# Minibinder design against a Burkholderia AraC-family regulator

The target is an AraC-family transcriptional regulator from Burkholderia, possibly a single domain of the full protein. Its site spans several helices and adjoining loops, where aromatic and aliphatic side chains lie alongside a group of arginines.

Target sequence: MQLGISRRTVQYAFNDTLNLNPIAYLRAVRLNHVRRELRLGGPVTSAATKWGFWHLSSFAQDYRAMFGELPSATARRYAHREA

Starting design, a three-helix minibinder of 64 residues: MISKELREEVKKELKEIFKVKRKLAIERYKDSDPELKKQVIRIYKAAENPDDETVDQFLKYNKQ

Predicted starting complex, target first:
Amino acid sequence: MQLGISRRTVQYAFNDTLNLNPIAYLRAVRLNHVRRELRLGGPVTSAATKWGFWHLSSFAQDYRAMFGELPSATARRYAHREA
Amino acid sequence: MISKELREEVKKELKEIFKVKRKLAIERYKDSDPELKKQVIRIYKAAENPDDETVDQFLKYNKQ
Repeated sequence: MQLGISRRTVQYAFNDTLNLNPIAYLRAVRLNHVRRELRLGGPVTSAATKWGFWHLSSFAQDYRAMFGELPSATARRYAHREA
Repeated sequence: MISKELREEVKKELKEIFKVKRKLAIERYKDSDPELKKQVIRIYKAAENPDDETVDQFLKYNKQ
């Protein structure tokens, strides 16, 4: 059940936001794919580089901001998982 | 607040937007280094088909 907000209104707000900040959306996509690779046991540096992150300290800060933990912590948690 | 149906509509919109952007990126980078071309295509293809978590994170980030 809706809270009085129409589907069309949400679509307009989303399209406006996407047009204003496509870089933020692309970054979120890239960070999520990095995390997926870490969960499969992939090395942090390889995953970050594959998804276009050139400066690892900046990447780590962005990753932590989105996921609440450093990429090394994710990788360590899934280290026993076979690739 | 985002329902499952609105999430799926958002994914459909993203797919159409980035399908076009991917085609434009292929043309823009056609003479670039092969590894850069692969990376750009990979990124745009991923943006075309986001998972639910990515959509939710993006929409929450832009919520007031």

All structures and effects described here come from computation, and none has been measured in the laboratory.

At the start, L14 and F18 in the binder's first helix rest against target Y25. Its second helix meets target W51 through R42, I43 and A46. Its third helix places F58 among target F14, T17, L18 and Y25, while binder D51 and E53 pair with target R36 and R35, respectively. Each mutant is made from the running best, initially the starting design, and compared with it.

1. L14K+Q39Y+I43Q+T54F scores below the starting design and is dropped. The mutant cannot be placed reliably on the target, so its contacts are unknown. It puts polar side chains where binder L14 touches target F14 and Y25 and binder I43 touches target R30 and W51. It also replaces two hydrogen-bonding residues with bulky rings. Any of these changes could contribute.

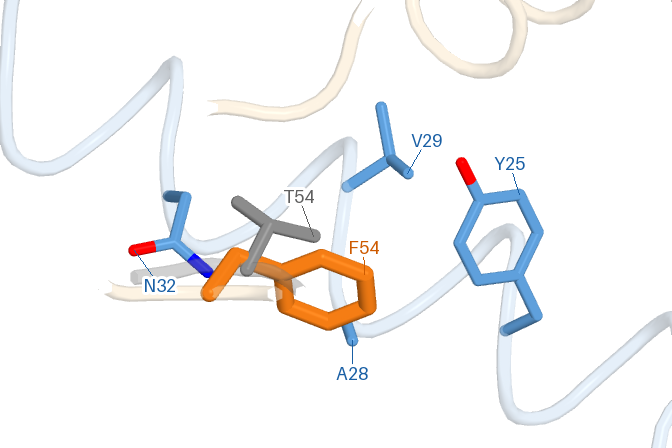
T54F laid onto the earlier pose near target Y25, A28, V29 and N32, with the old side chain gray, the new one orange and target residues blue. Here and below, any dashes link polar atoms that lie close in one sampled model; the text goes by what most predictions agree on, which may be fewer bonds.

2. With R42E, predicted binding is weaker. In the second helix, binder R42 hydrogen-bonds to the backbone of target K50 and lies against K50 and W51. Glutamate removes the pairing of like charges with that lysine, but it loses the hydrogen bond and only grazes W51. The arginine's contacts appear to outweigh any repulsion, and R42 stays.

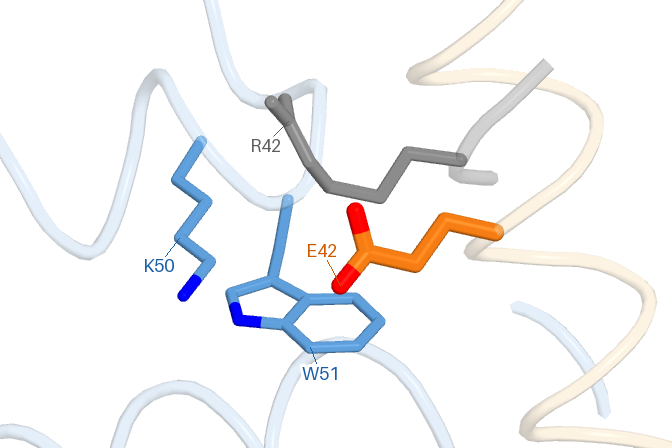
R42E beside target K50 and W51.

3. L6W is predicted to be neutral and is not kept. The leucine, in the first helix, hardly reaches target V10, whereas tryptophan settles against it. Extra contact at this edge of the site seems to be worth little.

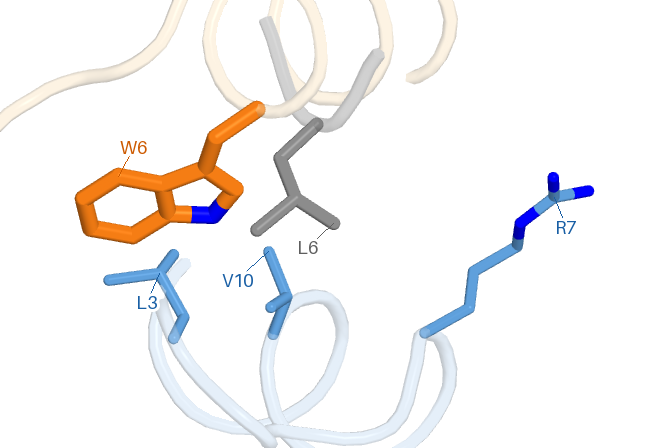
L6W with target L3, R7 and V10.

4. The predicted effect of R42F is negative, so the running best stands. Phenylalanine preserves the packing against target K50 and W51 but cannot donate a hydrogen bond to the K50 backbone. New contacts elsewhere, including one from binder Q39 to that backbone, do not compensate. Together with R42E, this suggests that the arginine's hydrogen bond matters.

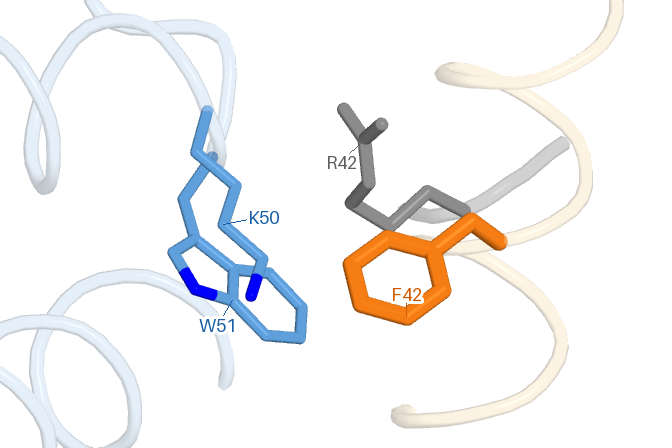
R42F next to target K50 and W51.

5. N62F is predicted to be deleterious and is discarded. Near the end of the third helix, the asparagine touches target T17, and phenylalanine extends this to target A13 and F14. These added contacts do not explain the decline.

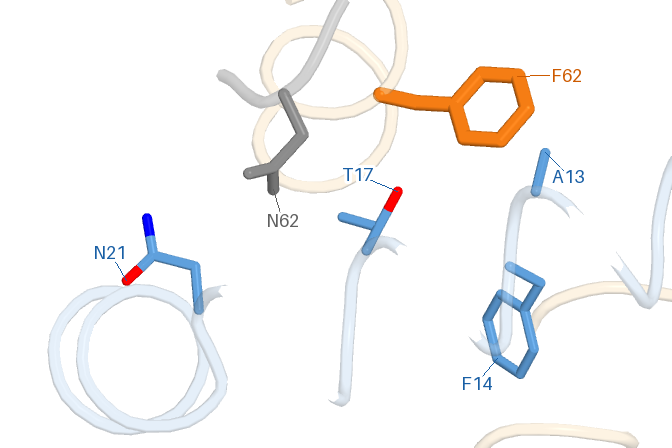
N62F with target A13, F14, T17 and N21.

6. With F58Y, predicted affinity rises sharply, and this mutant becomes the running best. The third-helix ring leaves target F14, T17 and L18 for L20 and A24, stays against Y25, and gains a hydrogen bond to the target N21 backbone. Binder Y44 now meets target L26, while binder V10 leaves target F14 and binder Q57 loses its hydrogen bond to target N32. The added hydroxyl plausibly anchors a shifted pose by giving a hydrophobic ring a directional polar contact.

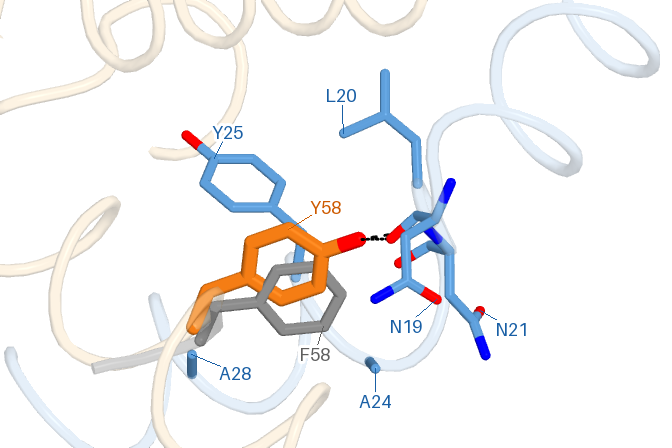
F58Y, with the old binder laid onto the new pose, among target L20, N21, A24 and Y25.

7. K63L scores below the running best and is set aside. The lysine, at the tip of the third helix, only brushes target N19, and leucine finds no lasting partner. Binder E13 gains contact with target L18, but binder Y44 loses target L26. That loss, or a hydrophobic side chain left in solvent, may be the cost.

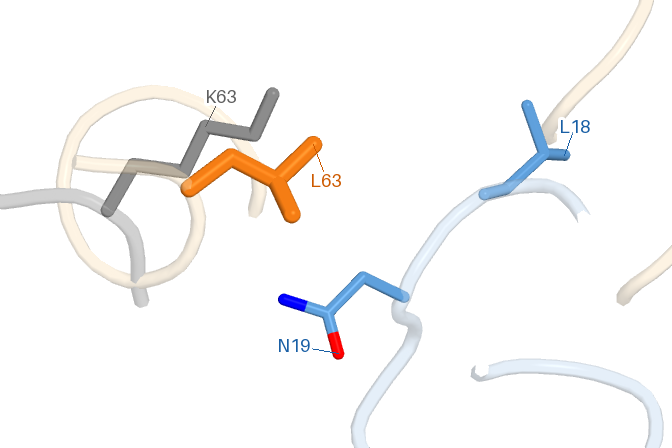
K63L near target L18 and N19.

8. E9K leaves predicted affinity about the same, and the running best is unchanged. The first-helix glutamate has no stable target contact, while the lysine leans on target L18, as does binder E13. Neither these contacts nor the reversed charge brings a clear benefit.

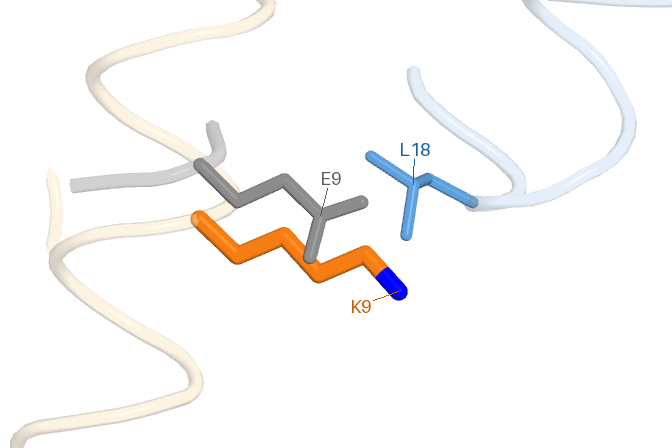
E9K beside target L18.

9. Predicted affinity falls with A47V, which is not adopted. In the second helix, the backbone of binder A47 hydrogen-bonds to target Y25. Valine touches target Y25, L26 and V29, but the hydrogen bond disappears, along with the contact between binder Y44 and target L26. The branched side chain probably prevents the close approach that alanine allows.

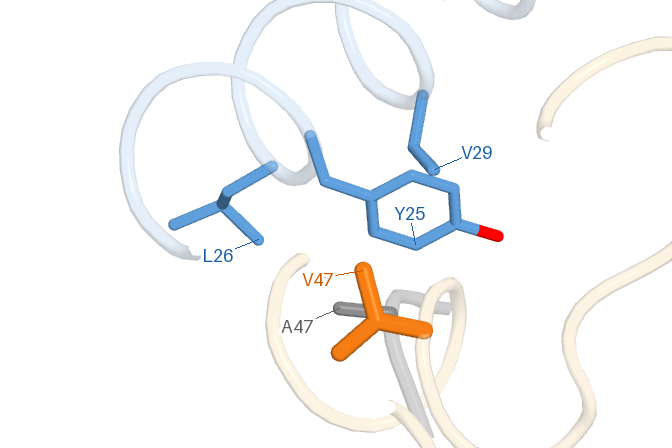
A47V with target Y25, L26 and V29.

10. L14H+F18Y+R42Y+E53Y has a negative predicted effect and is dropped. Binder H14 and Y18 gain hydrogen bonds to the backbones of target N21 and P22. However, binder Y42 keeps only the contact with target W51, and binder Y53 trades salt bridges to target R35 and R36 for packing against N32 and F67. The lost polar contacts may outweigh the new ones, though the four changes cannot be separated.

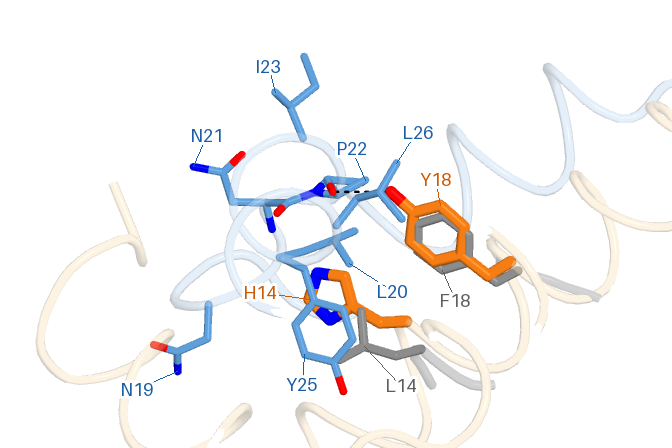
F18Y and L14H among target L20, N21, P22, Y25 and L26.

11. K45S is predicted to be beneficial and is carried forward. Neither lysine nor serine at this second-helix position makes a lasting contact with the target. Elsewhere, binder E53 gains a salt bridge to target R39, and binder Q57 moves from target M66 to F67. The effect looks indirect, perhaps because one less positive charge suits an arginine-rich site.

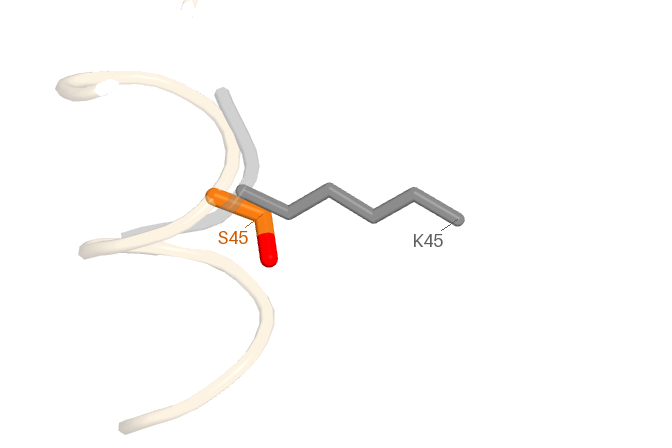
K45S, with no target residue near enough to be drawn.

12. N49K scores level with the running best and is left out. The position lies in the loop between the second and third helices, and neither side chain engages the target. Added positive charge is evidently tolerated here.

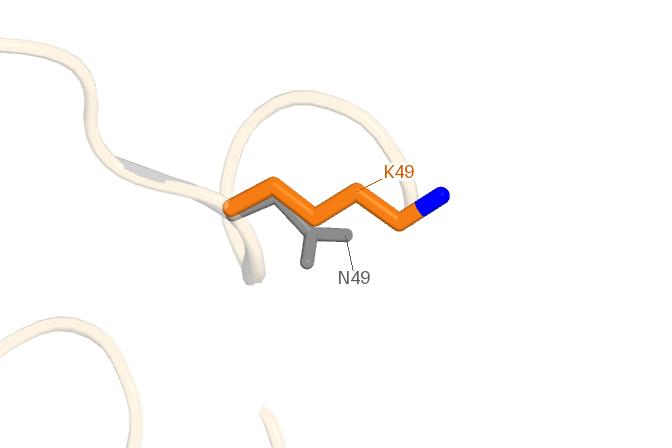
N49K, with the old binder laid onto the new pose and no target residue within drawing range.

13. The predicted effect of V10A is neutral, and valine is retained. In the first helix, binder V10 rests on target L20, whereas alanine only skims target L18. The valine's contact appears to be dispensable.

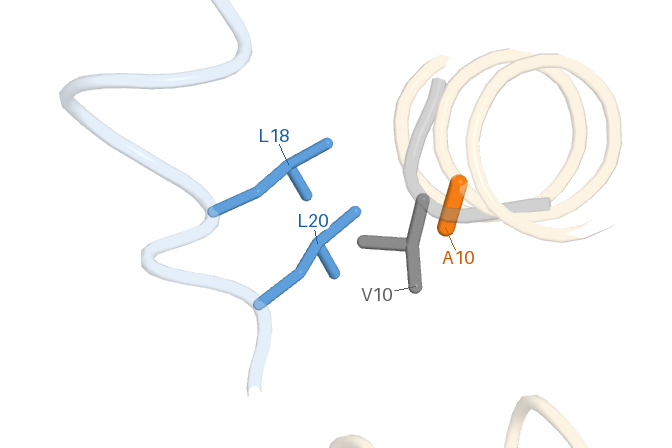
V10A near target L18 and L20.

14. Predicted binding is much weaker for E9R+E13L+L14Q+V55L, which is discarded. Binder R9 has no stable partner, binder L13 keeps target L20 but loses L18, and position 55 still hardly reaches target Y25. Binder Q14 remains against target L20 and Y25 and adds a hydrogen bond to the L20 backbone. Meanwhile, binder Y58 and E53 lose their hydrogen bonds to target N21 and N32. A polar glutamine in this hydrophobic patch may disturb the Y58 anchor, but no mutant tests it alone.

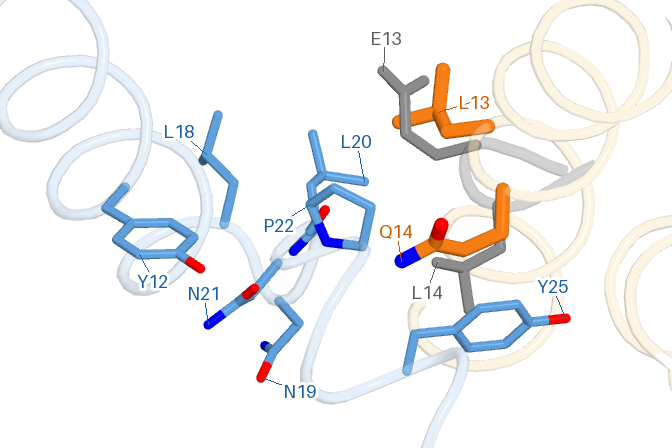
L14Q and E13L with target L18, L20, N21 and Y25.

15. M1S+E9K+Q57L+Y61A scores above the running best and replaces it. In the third helix, binder Q57 touches only target F67, whereas leucine reaches N32, M66 and F67. Binder A61 gives up most of the tyrosine's contact with target A65 and M66. Binder K9 lies against target L18, and position 1 stays clear of the target. Leucine's fit to a largely hydrophobic patch is a plausible cause, since E9K alone is neutral in mutant 8, but the gain can be assigned only to the set.

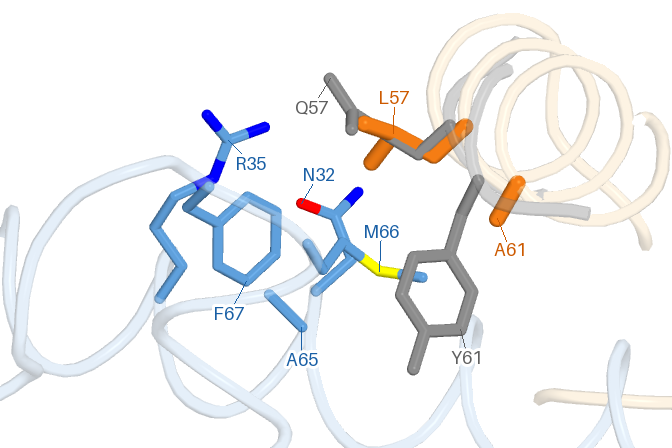
Q57L and Y61A with target N32, A65, M66 and F67.

16. A47V, made in this new background, is predicted to be deleterious and is not kept. As before, valine touches target Y25, L26 and V29 at the expense of the backbone hydrogen bond to Y25. Binder P50 also loses target Y25, and binder E53 loses its salt bridge to target R39. The repeat supports the idea that space here is tight.

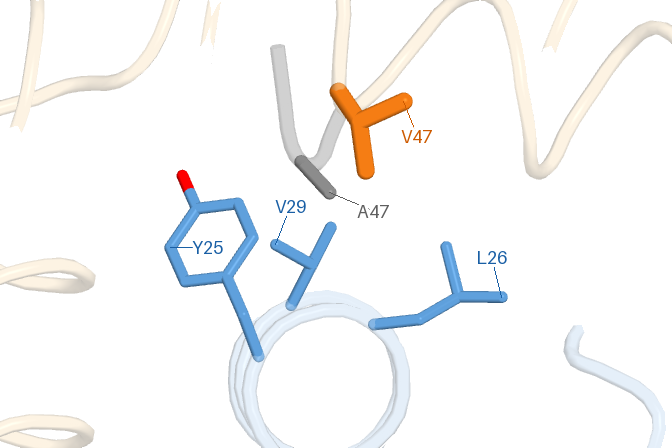
A47V beside target Y25, L26 and V29.

The best design overall is mutant 15, which carries M1S+E9K+K45S+Q57L+F58Y+Y61A. Its predicted binding is far stronger than that of the starting design, and its interface is modelled with confidence.

Final sequence: SISKELREKVKKELKEIFKVKRKLAIERYKDSDPELKKQVIRIYSAAENPDDETVDLYLKANKQ

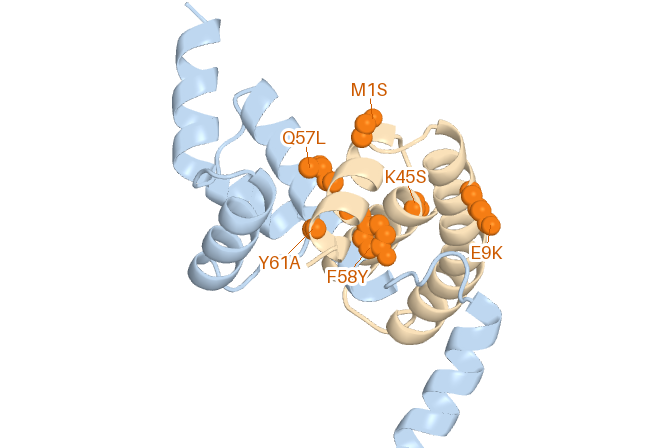
The final complex, with the target pale blue, the binder pale orange and side chains that differ from the start as orange spheres.

Against this target, the predictions favor hydrophobic packing around target Y25, held in place by specific hydrogen bonds. The clearest preference is for tyrosine at binder position 58, where it reaches the target N21 backbone. Single changes also support arginine at 42, bonded to the target K50 backbone, and a small alanine at 47. With less direct evidence, the models favor nonpolar side chains at binder positions 14, 18 and 43, leucine at 57 against target M66 and F67, and acidic residues at 51 and 53 facing the target's arginines. Away from direct contact, serine is preferred to lysine at binder position 45.

The predictions argue against trading the hydrogen bonds of binder residues 42, 47 and 58 for more packing. They also caution against polar residues at 14, although these are tested only in combination, and they give no reward for added hydrophobicity at the peripheral binder positions 6, 62 and 63.